# Designing an antibody Fv against the ribonuclease P protein component

The target was the ribonuclease P protein component.

Target sequence: MLPIQHRMRTSSQFSTAFRSGTRSGRRNLVVYTAQKPGNTTRIGFIVSKAVGNAVTRNRVKRRLRELAAATVSTYPQGLYIAVRALPASAGTNWEELRADYRGALESSLKKLDRQDQRCNVENREGGDYEPSSM

Starting Fv, numbered sequentially along each chain: VH: QVQLVQSGAEVKKPGSSVKVSCKASGGFSRGDTIHWVRQAPGQGLEWMGGIFIADEEADYNQRFKGRVTITADESTSTAYMELSSLRSEDTAVYYCARFWIYILKPKLDSYWGQGTLVTVSS VL: DIVMTQTPLSLSVTPGQPASISCRSSQSVPYYGGLDSLHWYLQKPGQSPQLLIYFASKRYSGVPDRFSGSGSGTDFTLKISRVEAEDVGVYYCMQYDPYPLTFGQGTKLEIK

Structure prediction before any mutation:
Amino acid sequence: MLPIQHRMRTSSQFSTAFRSGTRSGRRNLVVYTAQKPGNTTRIGFIVSKAVGNAVTRNRVKRRLRELAAATVSTYPQGLYIAVRALPASAGTNWEELRADYRGALESSLKKLDRQDQRCNVENREGGDYEPSSM
Amino acid sequence: QVQLVQSGAEVKKPGSSVKVSCKASGGFSRGDTIHWVRQAPGQGLEWMGGIFIADEEADYNQRFKGRVTITADESTSTAYMELSSLRSEDTAVYYCARFWIYILKPKLDSYWGQGTLVTVSS
Amino acid sequence: DIVMTQTPLSLSVTPGQPASISCRSSQSVPYYGGLDSLHWYLQKPGQSPQLLIYFASKRYSGVPDRFSGSGSGTDFTLKISRVEAEDVGVYYCMQYDPYPLTFGQGTKLEIK
Repeated sequence: MLPIQHRMRTSSQFSTAFRSGTRSGRRNLVVYTAQKPGNTTRIGFIVSKAVGNAVTRNRVKRRLRELAAATVSTYPQGLYIAVRALPASAGTNWEELRADYRGALESSLKKLDRQDQRCNVENREGGDYEPSSM
Repeated sequence: QVQLVQSGAEVKKPGSSVKVSCKASGGFSRGDTIHWVRQAPGQGLEWMGGIFIADEEADYNQRFKGRVTITADESTSTAYMELSSLRSEDTAVYYCARFWIYILKPKLDSYWGQGTLVTVSS
Repeated sequence: DIVMTQTPLSLSVTPGQPASISCRSSQSVPYYGGLDSLHWYLQKPGQSPQLLIYFASKRYSGVPDRFSGSGSGTDFTLKISRVEAEDVGVYYCMQYDPYPLTFGQGTKLEIK
């Protein structure tokens, strides 16, 4: 179960994931992942009426919360993650939903690690260490 | 190349405010966080707070609550730290720093500005 | 707040000899994959701090291999196998995440 301290609660938290995060889509869902340094990891879910009626939406959300519990065990700090359920998620089995969630999350994290590359000099190099003379 | 270039030294009177700037010469990434760390003469490093560029939300060290304001202007790639109600104890070098964590490598990158001396004296 | 305690606060070392600096945190500083969010900086005289070691044991790019870090949980160590004149300065441990970021008091290294 996803603990309450690890849930997104505000539109601002969702906005951070959308505006600064990387996205990765699969048939059943889209994952947005942003760094939020110094803060506990929060995961939020977007399950619209396009997914189905209230019973269906609640079932999909419950399955995603189960998957997200494992995510916060692995990444307890520093991430804002938004998961949008797509209509296909209403009828998918557990193994497909889990594979799509894990694959989309992994892909979004890989993209996030590349997000810092802004230097057009092809990375003059990363080190800041400077020997100094006396 | 990422460089953080800070504004020049300042001399201030007690009770006034100071605003130090920090320009990222290669620009900001939206995933950047800019931190402010100060160092009083002969003393250690003290974190004041940091701002997440993407949402422009700042977090502060409680020791400075109410006196420090951290902002950023993404269009000029410049972050600011303003400290109000200055006291002689606020005499310090003020650094800005960029920290970035690569989640899967994993790696921490760390870049610091040159520091800005703020002197508070009557 | 996580309190970081460094020992010793001052070292005087003959060139070519080893040096060892301890950092103890008031509570564990876990990170992803069993790593610890404990990092080491060197501030050379008149300079900004520069990163030496991240996640307790990983050498930052360009840092000489005479620098090494170890430890886990709450006890961490920075070692310099053979101190050189350019190693003079103040060494800080830092925990990153959660906020507030906290530093050790610093360890001043001098050449004898």

All structures and effects on binding were computed, and none was tested experimentally.

## 1. Heavy-chain G31Q + light-chain Y32Q

The mutant combining heavy-chain G31Q + light-chain Y32Q outperformed the starting design in silico and became the running best. Heavy-chain Gly31 had no stable partner, whereas glutamine hydrogen-bonded to target Gln35 and rested against Asp116. Light-chain Gln32 kept the tyrosine's contact with target Tyr75, adding Pro76 and a hydrogen bond to the Gln77 backbone. Either new amide could have helped.

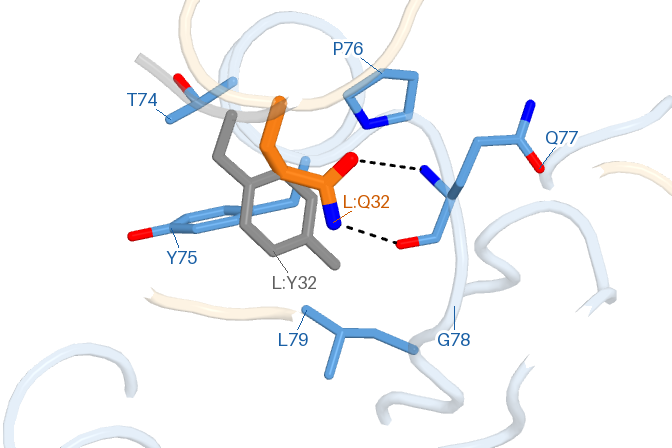
Light-chain Y32Q near target Tyr75, Pro76 and Gln77, with the old side chain gray, the new one orange and target residues blue. Throughout, dashed lines are the polar contacts of just the one model drawn; the text follows the consensus of the predictions, so the two can differ.

## 2. Light-chain G33K

Light-chain G33K was predicted to boost binding greatly and was carried forward. Glycine had only grazed target Thr74; lysine lay against it and formed a backbone-to-backbone hydrogen bond. That bond needs no positive charge, so the benefit may have come from a better-seated loop. The Fv also shifted, bringing heavy-chain Arg30 and Gln31 to target Gln115.

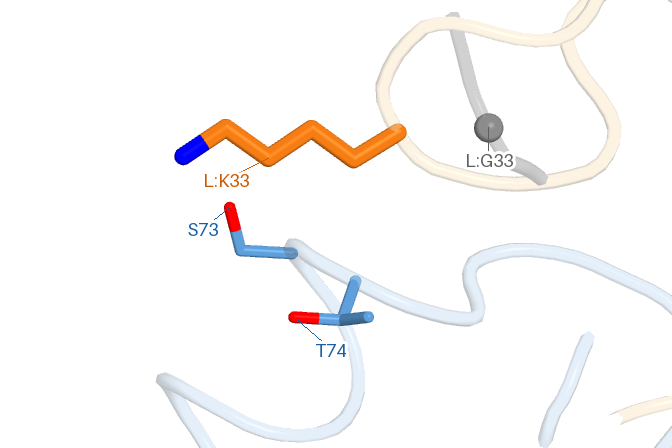
Light-chain G33K beside target Ser73 and Thr74.

## 3. Heavy-chain I103F

Heavy-chain I103F underperformed the running best in silico and was dropped. Both residues nestled among target Gln35, Tyr75, Leu79 and Leu109 and bonded to Asp113 through their backbone. However, the Fv moved, and heavy-chain Arg30 lost target Ser20 and Gln115. The larger ring perhaps fitted only at the expense of contacts elsewhere.

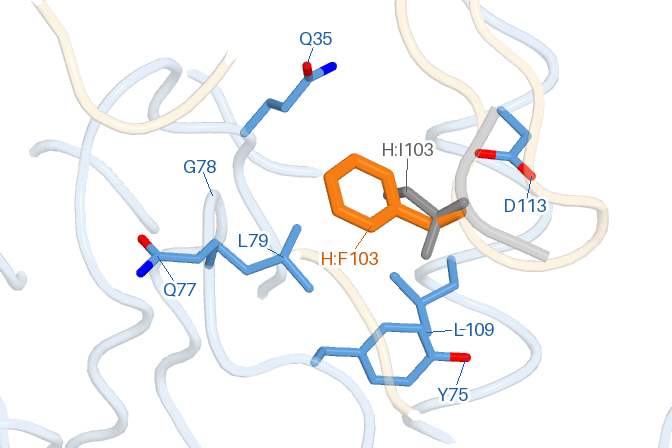
Heavy-chain I103F among target Gln35, Tyr75, Leu79 and Leu109.

## 4. Heavy-chain S29A + Q31G + F52L

Predicted binding diminished with heavy-chain S29A + Q31G + F52L, which was not kept. Heavy-chain Ser29 had hydrogen-bonded to target Asp116, and heavy-chain Gln31 to target Gln35, Gln115 and Asp116. Heavy-chain Phe52 had leaned on target Gln35 and Pro37. Their smaller replacements only brushed the surface, and any of these losses could have mattered.

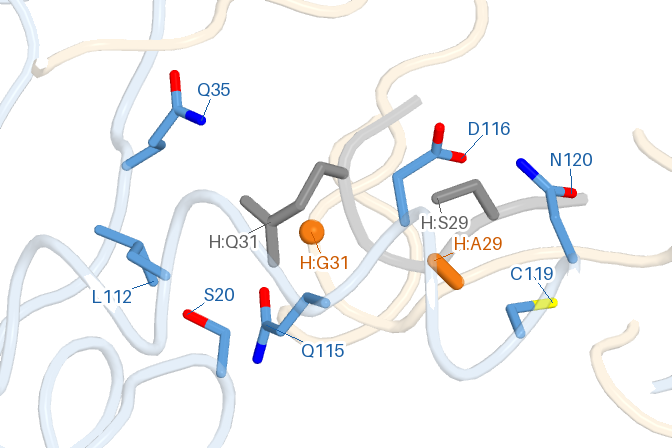
Heavy-chain S29A + Q31G near target Gln35, Gln115 and Asp116.

## 5. Heavy-chain Y102F

Heavy-chain Y102F left predicted binding essentially unchanged, so the running best stood. Either ring lay against target Asp113, suggesting that the tyrosine hydroxyl contributed little.

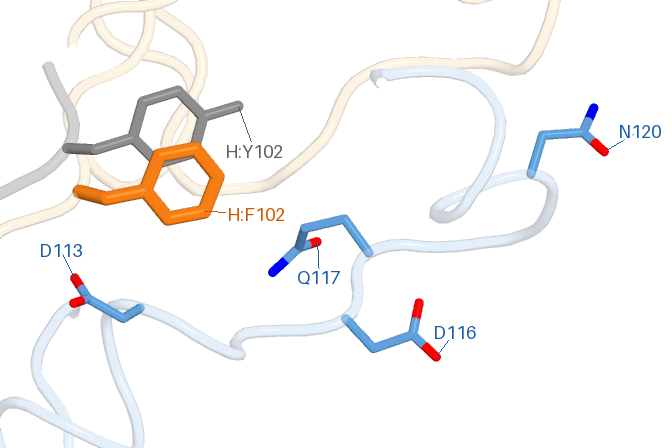
Heavy-chain Y102F beside target Asp113 and Asp116.

## 6. Heavy-chain G26F + R98L + Y102I

In silico, heavy-chain G26F + R98L + Y102I roughly matched the running best and was not adopted. Heavy-chain positions 26 and 98 made glancing contact at most, before or after. Heavy-chain Ile102 met target Asp113 as tyrosine had, so an aromatic ring seemed unnecessary there, although the changes could have offset one another.

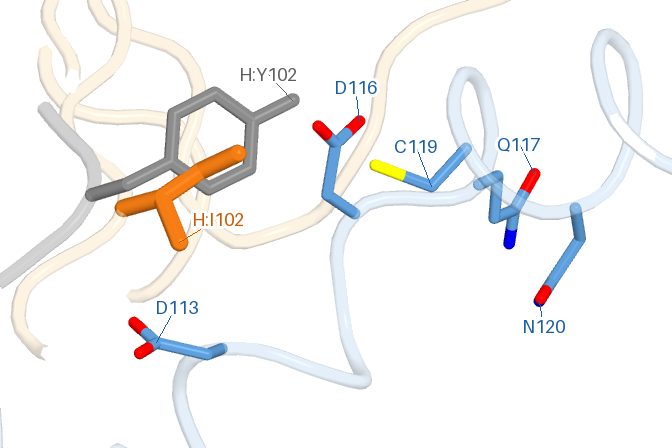
Heavy-chain Y102I near target Asp113, Asp116 and Gln117.

## 7. Heavy-chain S29A + D55N

Heavy-chain S29A + D55N was predicted to diminish binding and was discarded. Alanine gave up the serine's hydrogen bond to target Asp116 and touched Cys119 instead. Neutral asparagine traded the aspartate's salt bridge with target Lys36 for a hydrogen bond to Thr16. Either loss, or the accompanying shift of the Fv, could explain the result.

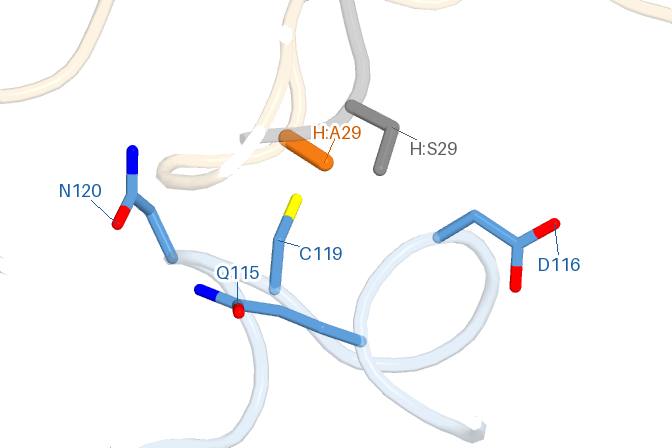
Heavy-chain S29A near target Asp116 and Cys119.

## 8. Heavy-chain R30L

With heavy-chain R30L, the Fv underperformed in silico, so arginine stayed. It had hydrogen-bonded to the backbone of target Ser20 and lain along Gln115, while leucine merely skimmed Gln115. This spot apparently suited a long side chain able to donate hydrogen bonds.

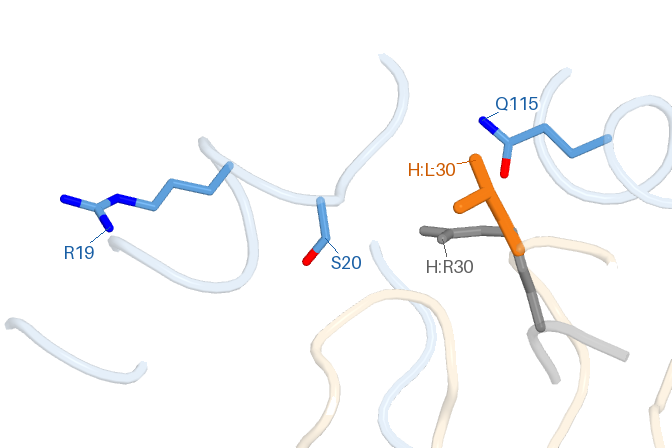
Heavy-chain R30L with target Arg19, Ser20 and Gln115.

## 9. Light-chain Y99T

Light-chain Y99T sharply diminished predicted binding and was rejected. Threonine preserved the contact and backbone hydrogen bond with target Gly38 but lost Pro37. Aromatic rings pair well with proline, so that loss was a plausible cause. The Fv also shifted, separating heavy-chain Arg30 from target Ser20 and Gln115.

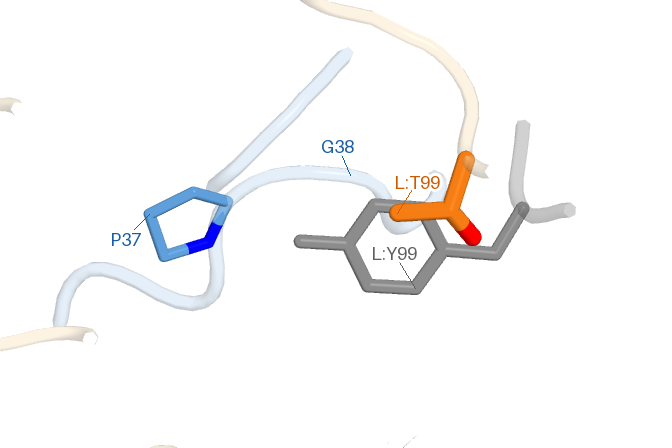
Light-chain Y99T beside target Pro37 and Gly38.

## 10. Light-chain D97H

Light-chain D97H made little difference in silico and was not retained. Like aspartate, histidine hydrogen-bonded to the backbone of target Gly38 and touched Gln77. A new contact with target Pro37 may have balanced the lost hydrogen bond to Gln77.

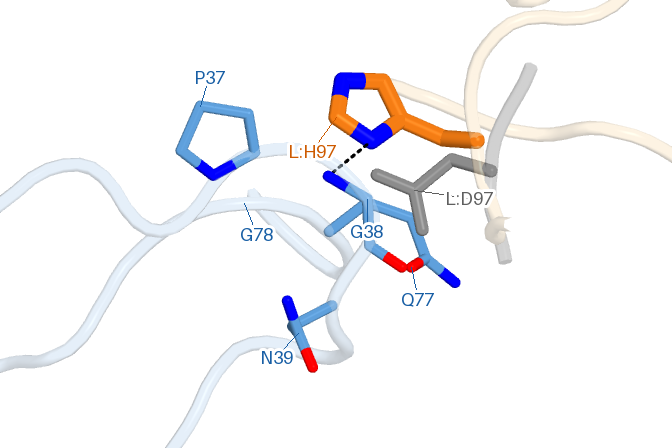
Light-chain D97H near target Pro37, Gly38 and Gln77.

## 11. Heavy-chain W100R + light-chain Y31F + P98K

Together, heavy-chain W100R + light-chain Y31F + P98K were predicted to boost binding, giving a new running best. Tryptophan had scarcely reached the target, whereas arginine hydrogen-bonded to the backbone of target Leu112 and Asp113. These lie near a helix end, where exposed carbonyls can suit a positive donor.

Light-chain Phe31 loosened the tyrosine's contact with target Gln77, and light-chain position 98 remained peripheral. As the Fv shifted, the heavy-chain Lys105 backbone also bonded to target Asp113. Arginine seemed the likeliest contributor, but this mutant did not isolate it.

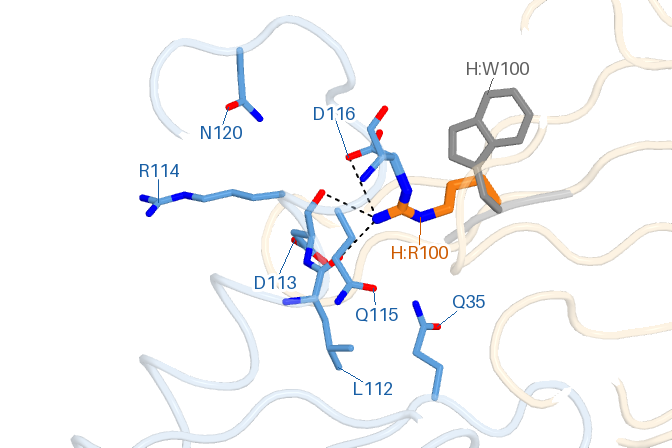
Heavy-chain W100R near target Leu112, Asp113 and Asp116.

## 12. Light-chain F31Q + Y96L

The light-chain F31Q + Y96L mutant was level with the running best in silico and was set aside. Light-chain position 31 stayed marginal, while leucine lost the tyrosine's contact with target Pro37. Closer contacts of light-chain Lys33 with target Thr74, and light-chain Asp97 with target Gln77, may have compensated.

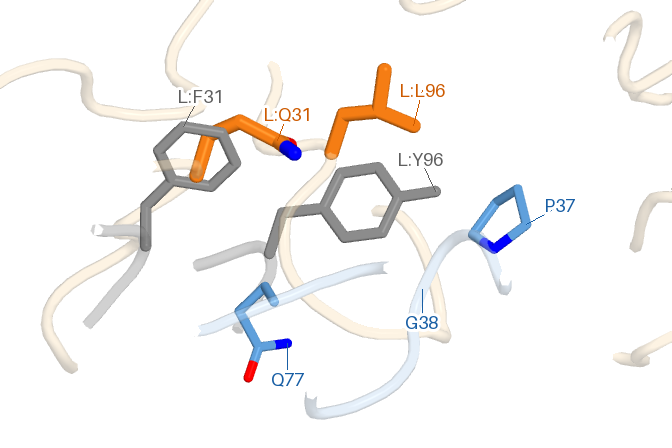
Light-chain F31Q + Y96L with target Pro37, Gly38 and Gln77.

## 13. Heavy-chain R100N

Heavy-chain R100N underperformed in silico, leaving the running best in place. The hydrogen bonds to the backbone of target Leu112 and Asp113 disappeared, and asparagine only grazed Gln115. Although it can donate hydrogen bonds, it probably lacked the reach or charge needed here.

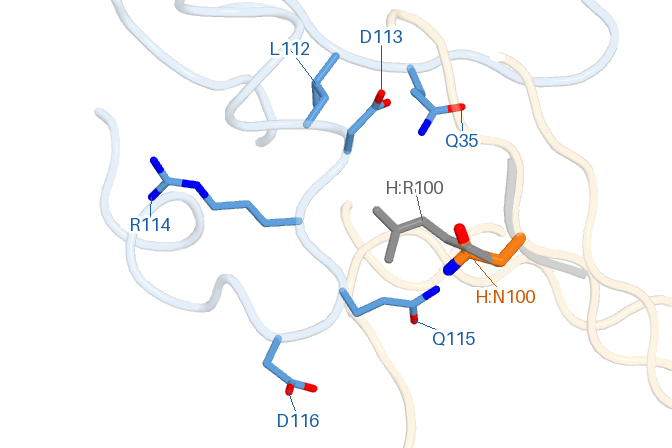
Heavy-chain R100N near target Leu112, Asp113 and Gln115.

## 14. Heavy-chain E57D

Predicted binding held about steady with heavy-chain E57D, which was not taken forward. Glutamate had formed salt bridges with target Arg19 and Lys36; the shorter aspartate kept only Lys36. The bridge to target Arg19 therefore appeared dispensable.

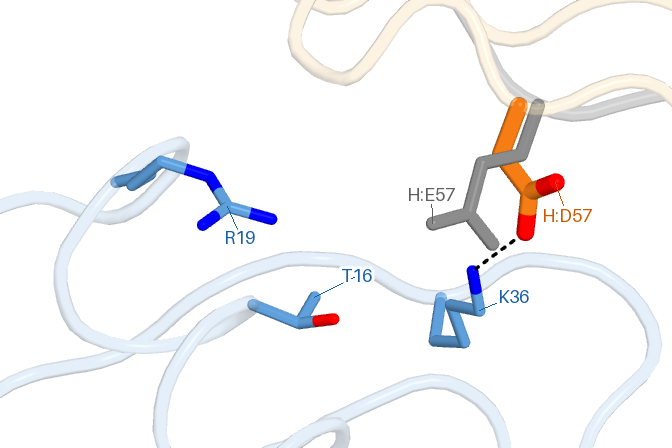
Heavy-chain E57D with target Thr16, Arg19 and Lys36.

## The overall best and what the predictions favored

Mutant 11 was the overall best, far outperforming the starting design in silico. It carried heavy-chain G31Q + W100R and light-chain Y31F + Y32Q + G33K + P98K.

Final design: VH: QVQLVQSGAEVKKPGSSVKVSCKASGGFSRQDTIHWVRQAPGQGLEWMGGIFIADEEADYNQRFKGRVTITADESTSTAYMELSSLRSEDTAVYYCARFRIYILKPKLDSYWGQGTLVTVSS VL: DIVMTQTPLSLSVTPGQPASISCRSSQSVPFQKGLDSLHWYLQKPGQSPQLLIYFASKRYSGVPDRFSGSGSGTDFTLKISRVEAEDVGVYYCMQYDKYPLTFGQGTKLEIK

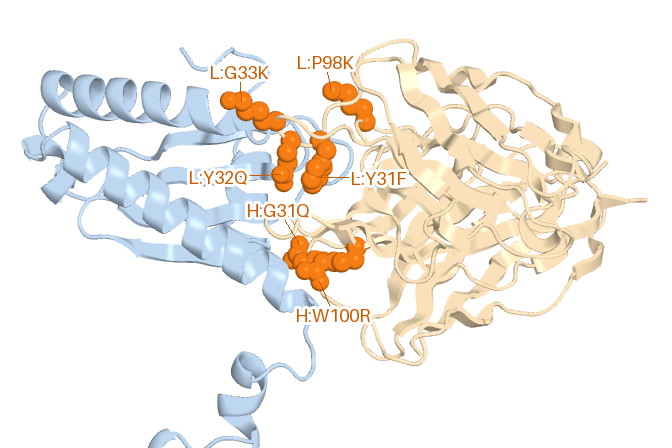
The final complex, with the target pale blue, the binder pale orange and side chains that differ from the start as orange spheres.

In the light chain, the predictions most strongly favored lysine over glycine at position 33, against target Thr74, and aromatic tyrosine over threonine at position 99, against target Pro37.

In the heavy chain, they favored long, positive hydrogen-bond donors: Arg100 for the backbone of target Leu112 and Asp113, and heavy-chain Arg30, although its contacts did not persist in the final model. Heavy-chain position 103 preferred aliphatic isoleucine for the hydrophobic patch of target Tyr75, Leu79 and Leu109. Support for polar heavy-chain Ser29 and Gln31, aromatic Phe52 and acidic Asp55 was less direct, coming only from combined changes.

Heavy-chain positions 57 and 102 and light-chain position 97 tolerated the replacements tried. The predictions argued against shortening either heavy-chain arginine, putting a bulky ring at heavy-chain position 103 and, above all, removing the ring of light-chain Tyr99.